# Design review: a minibinder against bacterial glucuronyl hydrolase

The starting design is a 64-residue minibinder, with an N-terminal loop and two helices, that lies against a surface of bacterial glucuronyl hydrolase made mostly of loops. All structures and binding outcomes described here are computed rather than measured.

Target sequence: MEKELLREAYHRILEGIKITAASTKGKFPHYADGQTGEWTCSPSGDWTGGYWNGMLWLAAASTKDSQYLNWAREWTALLEQRIESKTVFRGFLFYYGAILGSILAGDQMAKDIAIRAAKSVASQYNSNAGLIPLGDEAEEASSVGPTETNIDGVISSPLLFWASKEIGETSLVDIGINHALKHIELCIREDGSVCQSATFDPSGNLIRRYTHKGYSDNSTWGRAQAWAMMHFTLSYMWAPHEQKLLDAAIQVSDWWVRHLPDNGVAFWDFDDPGKPHTNRDTSATAIGASALLKLSCLVQDEKRGKVYQETAVKSITRLVSDYLTPTSEQDRRRPGMLLGGCFNKKLGVATESELIWGDYYLFESLGGLLGYFKPNMF

Starting binder sequence: MRRVGDLTPEEEERYREALRAVEEFKEAMKEALEKRGVKNETVYDAVYIGARDAKRAITNYFLA

The two are predicted to dock like this:
């Protein structure tokens, strides 16, 4: 792997961040048209605004440039209005949007916001079912209720684990562990493939698996698999006394490695019968690659760890080479756009687009490979 | 460079029609390859990337 290729890609993304910050001040970039670079923004961050903040925190830490730091603080302050939102997806907002400010910069405002958000998320815990359900305001769900959950929402466990460590509150660890472990039962199929969504009875027993965004209820949505890889890896990283979290991370990651296309870029759904002439999803690929880099640092089996690292590097190299906009004057789009993200194929939303979470995970992966951050630091 | 919102309704329709035409050509190419029994994913990826580059050229023209 050539470090100069990775440094050049990192530079493209840094330049893109400057352009985006100037054009979207006061709003959160969500996804952008792959042809024009025009952002669709969210005023209050949706489920994704934390990824924009996370990119700013990473840029600040790796460059030591106060402009990125000032932006990171400004946008993180805007997330304060989201602390009481009734959605499990606050885990995304505050893990990436605020926790990174605490870890990377020692930022006390970011730390306070993240702790308050963690407490609010924990207050929605259903102790009878053993998890935090979607919540009434869960983004992009056509139906939400107290008996529904998504693998995506496991991100709330790392938020709770971090907060428990910061304030010494062991009940947050217990909630986070129960939440993550319940999703092993509800979402992971026997073969290691992941179903996005489930309904459960009042005691937390599985009633039915289904999908909001995958090809079918029996298919493996690319981003669902990638979310499981990431969220069980992060959960083990923060709660390493619970071996079941590592076992789940390995199970879902081994499945990904076996089913990933030869070029290292996942299809939007592993079971779309239109393959190979259907959508890729570079955002799922970036999530999966980042998860594998982190997990390679955590597994004891050196052969498995090497397979994970090599698989991740293959994906990242392909994304940079074929999907990342250049700094060339011949390309009128901003540099550092990760193209080919597929947000929601079934509804036709942002199906060949730049997606802020794809940008984020590529950026953090590059930072890890370049040595700016250890992959398992956050 | 102009944004899509700067286009007149007629310009925008022609822009979207041009993008749709490239998409239709891409799909026809993929179907032809499938009928020939081509299984190499690199060939299908090349069709995708080529269509993406054509759409970029169209966008550069209309938003110039």

The binder's second helix supplies most of the interface. Near its beginning, Glu41 and Asp45 form salt bridges with target Arg280, and Tyr44 rests against target Pro276 and His277. Farther along, binder Arg52 hydrogen-bonds to the backbone of target Asp322, and binder Arg56 pairs with target Asp331. The first helix reaches target His277, while the N-terminal loop lies by target Glu38.

Each round alters the template, meaning the best design so far, and is judged against it.

## Round 1: valine in place of Thr59

With valine in place of Thr59, predicted binding suffers. In the template, this threonine on the second helix leans against target Gln35. Valine is similar in shape but has a methyl where threonine has a hydroxyl, which may suit a polar neighbor less well. The variant cannot be placed on the target with confidence, however, so that explanation is tentative. Thr59 stays.

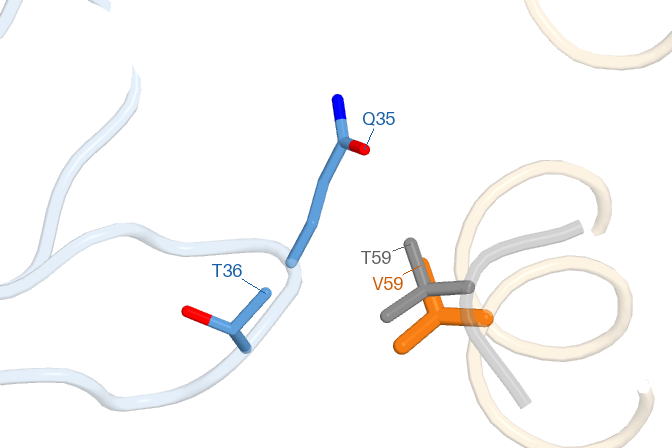
Valine in place of binder Thr59 near target Gln35 and Thr36, with the old side chain gray, the new one orange and target residues blue. Only one of the repeated predictions is pictured each time, with dashes for its possible hydrogen bonds; the description keeps to bonds found in a majority of the models.

## Round 2: tryptophan in place of Tyr48

For tryptophan in place of Tyr48, the computed binding verdict is strongly favorable. The tyrosine, on the second helix, contacts target Tyr323 and Glu352. Tryptophan keeps Glu352, leaves Tyr323 and settles against the target loop formed by His277, Thr278 and Asn279. Binder Glu41 also gains contact with target Pro276. The broader indole ring probably covers a stretch of loop that tyrosine cannot span. This variant becomes the template.

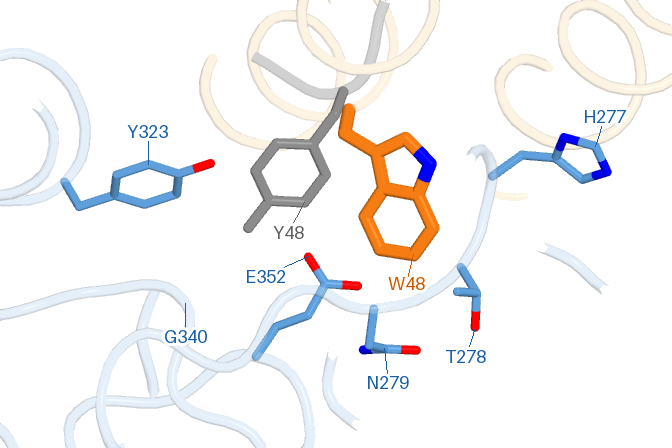
Tryptophan in place of binder Tyr48, with target His277, Thr278, Asn279, Tyr323 and Glu352.

## Round 3: leucine in place of Tyr15

The binder takes leucine in place of Tyr15, and what follows is a large predicted impairment of binding. This first-helix tyrosine only grazes target Thr36, and leucine makes no lasting contact. The wider losses lie elsewhere: binder Arg3 and Val4 let go of target Glu38, and binder Glu41 loses contact with target Phe267. The aromatic ring may therefore help hold the binder's N-terminal loop in position. The template keeps Tyr15.

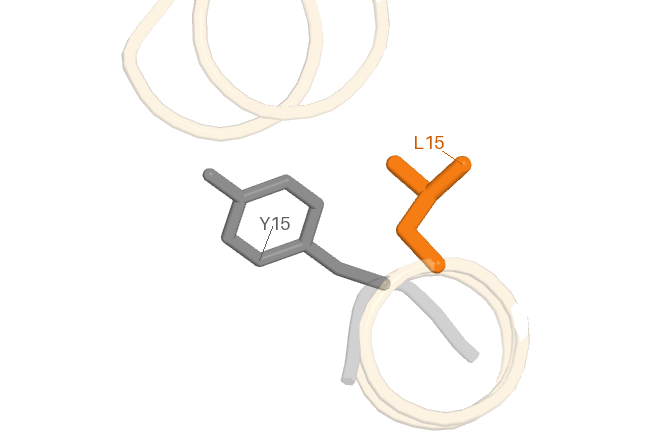
Leucine in place of binder Tyr15, with the old binder laid onto the new pose and no target residue close enough to be drawn.

## Round 4: leucine in place of Lys30

The variant assessed here has leucine in place of Lys30, and its modelled binding is stronger than the template's. Both side chains reach from the first helix to lie against target His277, so the contacts alone do not explain the gain. Leucine plausibly offers the ring a firmer nonpolar surface without bringing a charge into the interface. Leu30 is carried forward with Trp48.

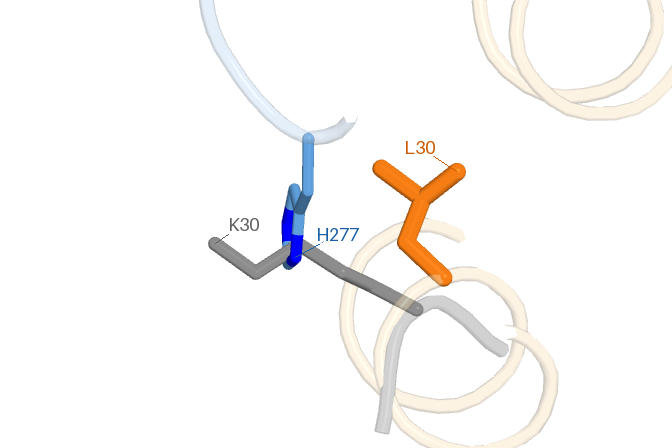
Leucine in place of binder Lys30, beside target His277.

## Round 5: glycine in place of Glu31

With glycine in place of Glu31, predicted binding is essentially unaffected. This first-helix position only brushes target His277, before and after the swap. Since glycine removes the side chain entirely, the glutamate appears to contribute little. The swap is not carried forward.

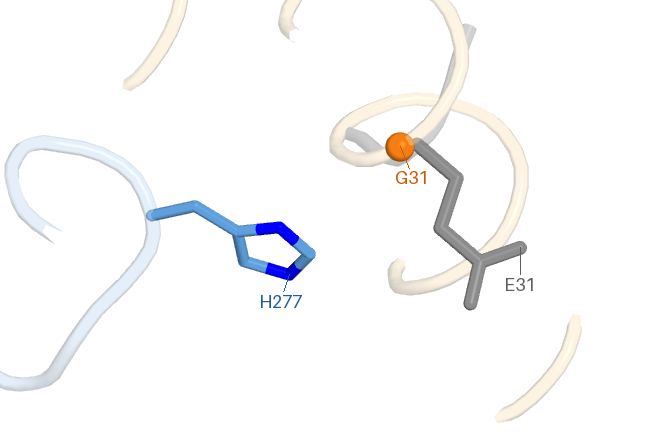
Glycine in place of binder Glu31, near target His277.

## Round 6: aspartate in place of Tyr15

For aspartate in place of Tyr15, the computed binding verdict is unfavorable. The tyrosine lightly touches target Gln35 and Thr36, whereas aspartate holds no stable contact. Binder Val4 loses its backbone hydrogen bond to target Glu38 and meets target Thr36, while binder Leu63 picks up target Arg332.

Both a nonpolar and an acidic replacement thus cost the same hydrogen bond, which supports the idea that Tyr15 braces the binder's loop. The template is unchanged.

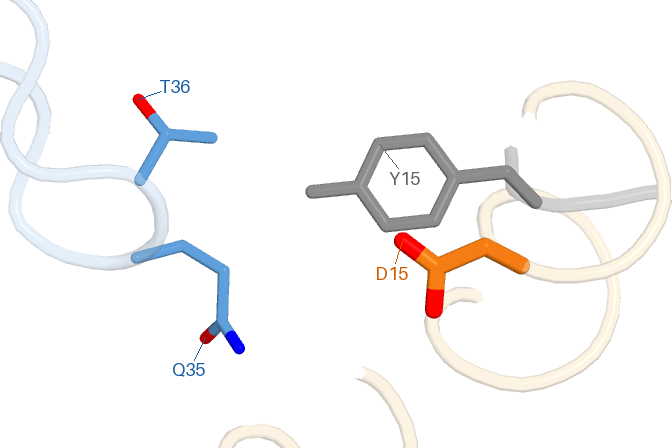
Aspartate in place of binder Tyr15, with target Gln35 and Thr36.

## Round 7: methionine in place of Ile49 and tyrosine in place of Leu63

The binder takes methionine in place of Ile49 and tyrosine in place of Leu63, and the predicted result is impaired binding. Both sit on the second helix. Position 49 shifts its contact from target Asp322 to Tyr323, and position 63 trades a glancing touch on target Thr36 for a backbone hydrogen bond to target Arg332. Binder Val4 again gains target Thr36 and loses its hydrogen bond to target Glu38. That loss may contribute, but neither swap can be singled out. Both are dropped.

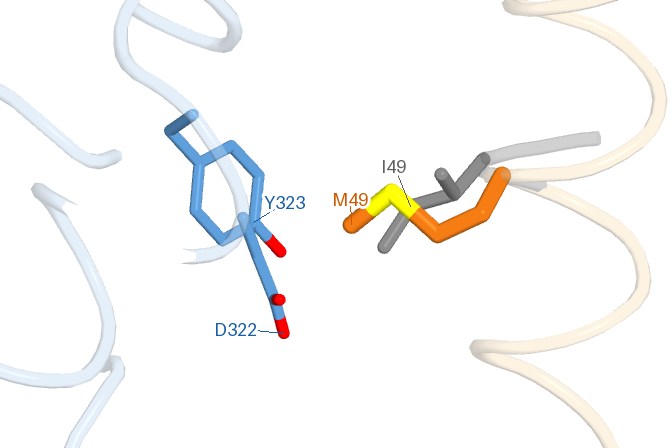
Methionine in place of binder Ile49, with target Asp322 and Tyr323.

## Round 8: valine in place of Glu27

Here the variant carries valine in place of Glu27, and its modelled binding is weaker than the template's. The glutamate extends from the first helix to hydrogen-bond with target His277. Valine is short, has no polar group on its side chain and makes no persistent contact. Loss of the bond is the likely cause, perhaps compounded by valine's modest tendency to form helices. Glu27 stays.

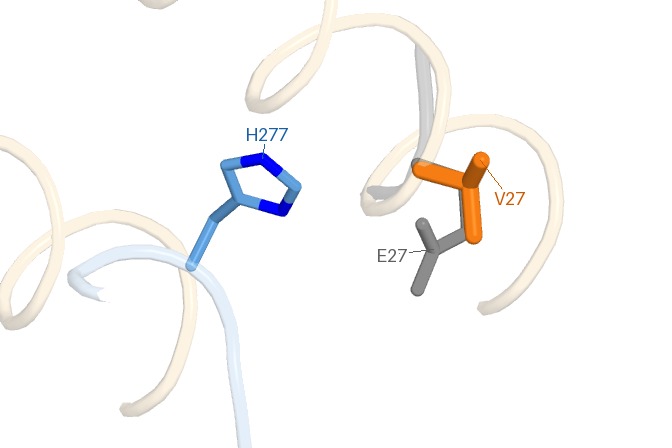
Valine in place of binder Glu27, near target His277.

## Round 9: asparagine in place of Trp48

With asparagine in place of Trp48, binding is predicted to suffer. The template's tryptophan lies against target Thr278, Asn279 and Glu352, and the small amide engages none of them reliably. Taken with the tyrosine comparison, this suggests that the site rewards a broad ring surface, even though the target residues around it are polar. Trp48 is retained.

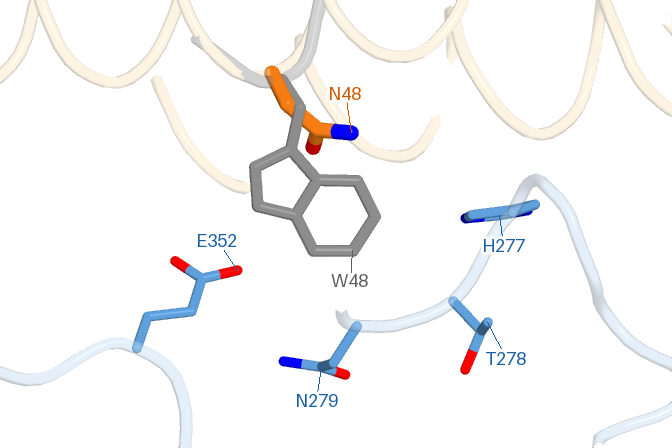
Asparagine in place of binder Trp48, with target His277, Thr278, Asn279 and Glu352.

## Round 10: lysine in place of Glu27

For lysine in place of Glu27, the computed binding verdict is unfavorable. The hydrogen bond to target His277 disappears, lysine finds no regular partner, and binder Glu41 loses contact with target Pro276. Lysine is long and suits a helix, so the shortcoming it shares with valine is probably the inability of its side chain to accept a hydrogen bond. The template keeps its glutamate.

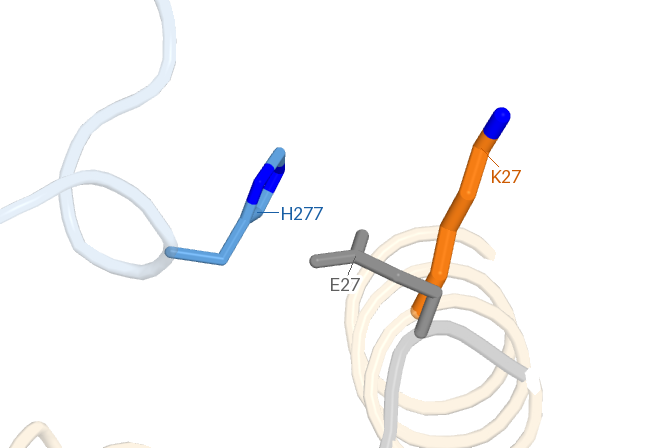
Lysine in place of binder Glu27, near target His277.

## Round 11: aspartate in place of Arg3

The binder takes aspartate in place of Arg3, and what follows is a predicted impairment of binding. In this comparison, either residue on the N-terminal loop only skims target Glu38, so the contacts reveal little. Charge is a reasonable explanation, since the swap exchanges a positive group for a negative one near an acidic target residue. Arg3 stays.

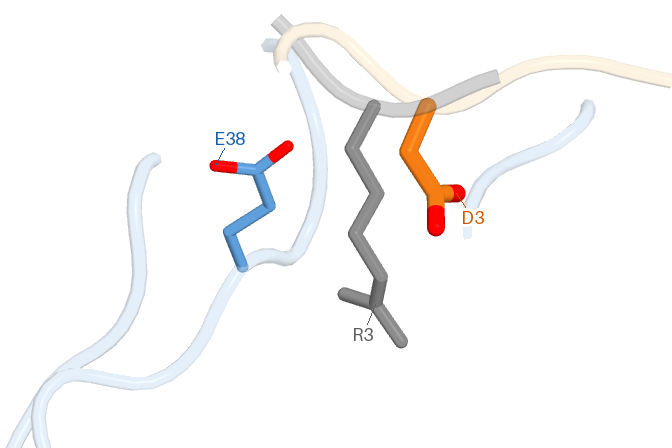
Aspartate in place of binder Arg3, near target Glu38.

## Round 12: aspartate in place of Glu34 and glutamate in place of Asp53

This variant has aspartate in place of Glu34 and glutamate in place of Asp53, and its modelled binding is stronger than the template's. On the first helix, the shorter Asp34 preserves the hydrogen bond to target His277 and also nestles against that residue. On the second, Asp53 has no consistent partner, but the longer Glu53 forms a salt bridge with target Arg333, while also approaching the negative charge of target Asp331.

The neighbors adjust. Binder Arg56 exchanges its salt bridge with target Asp331 for a hydrogen bond to the backbone of target Gln330, and binder Arg52 comes near the similarly charged target Arg333. Both swaps conserve charge, so better-matched reach may explain the net gain, though their separate effects are unknown. Both enter the template.

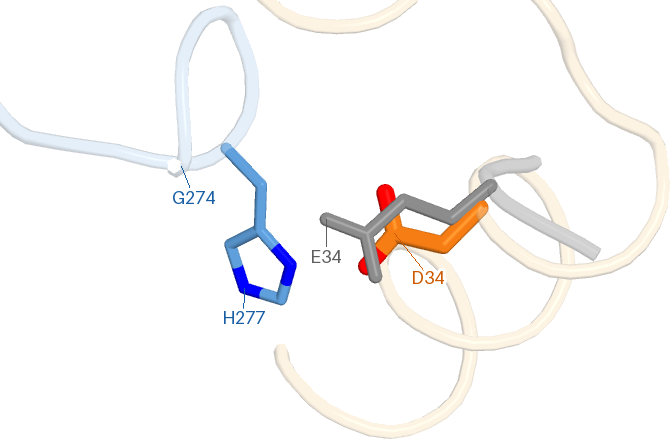
Aspartate in place of binder Glu34, with target Gly274 and His277.

## Round 13: alanine in place of Lys26

With alanine in place of Lys26, predicted binding suffers badly. This first-helix lysine forms a salt bridge with target Glu352, which alanine cannot reach. Binder Lys55 pairs with that glutamate instead, but binder Glu27 and Trp48 lose their contacts with target His277, and binder Glu41 loses target Pro276. The original bridge seems to help seat the binder against that loop in a way the substitute does not. Lys26 is retained.

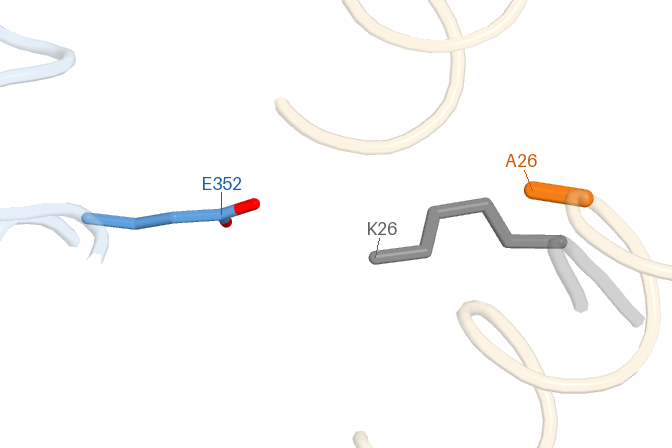
Alanine in place of binder Lys26, near target Glu352.

## Round 14: lysine in place of Tyr44

For lysine in place of Tyr44, the computed binding verdict is strongly unfavorable. Like the tyrosine, lysine reaches from the second helix to target Pro276 and His277, and it adds a hydrogen bond to the histidine. However, binder Glu27 loses its own bond to that histidine, and binder Glu41 parts from target Phe267 and Pro276. A flexible, charged chain probably cannot reproduce the fit of a flat ring against proline and histidine. Tyr44 stays.

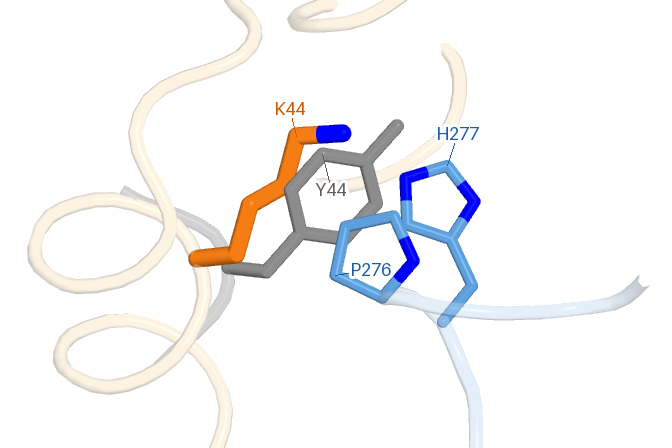
Lysine in place of binder Tyr44, with target Pro276 and His277.

## The resulting design

The best design is the round 12 template, which differs from the start by Leu30, Asp34, Trp48 and Glu53. Its predicted binding is far better than the starting design's, and its interface is modelled with confidence.

Final binder sequence: MRRVGDLTPEEEERYREALRAVEEFKEAMLEALDKRGVKNETVYDAVWIGAREAKRAITNYFLA

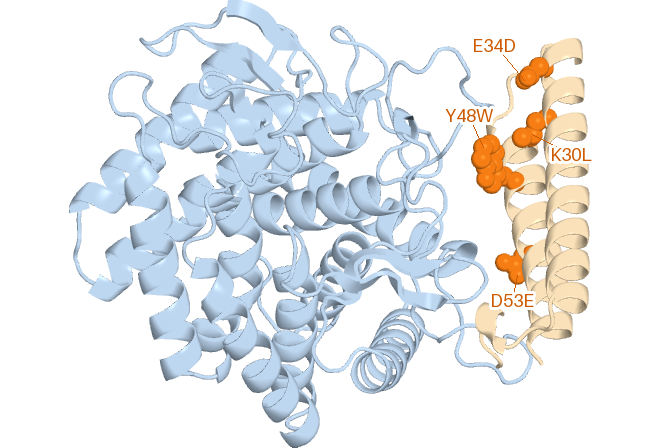
The whole final complex, with the target pale blue, the binder pale orange and the side chains that differ from the start as orange spheres.

## What this target wants from a binder

The predictions favor a binder that surrounds the target loop from Pro276 to Asn279, especially His277. On the binder, that means a large aromatic at position 48, an aromatic at 44, a nonpolar side chain at 30 and a hydrogen-bond acceptor at 27.

Around that center, they favor complementary charges, notably binder Lys26 against target Glu352 and binder Arg3 near target Glu38. Binder Asp34 and Glu53, facing target His277 and Arg333 respectively, are supported only as a pair. Binder Glu41 and Asp45 bridge to target Arg280 in both the starting and final models, though neither is varied. Binder Tyr15 is worth keeping despite its slight contact, whereas position 31 tolerates glycine.

The predictions argue against replacing the binder's aromatics at 15, 44 and 48 with smaller or more flexible side chains, removing the charge at 26 or 27, or reversing it at 3 or 27. They also disfavor Met49 combined with Tyr63 and, with less structural certainty, valine at 59.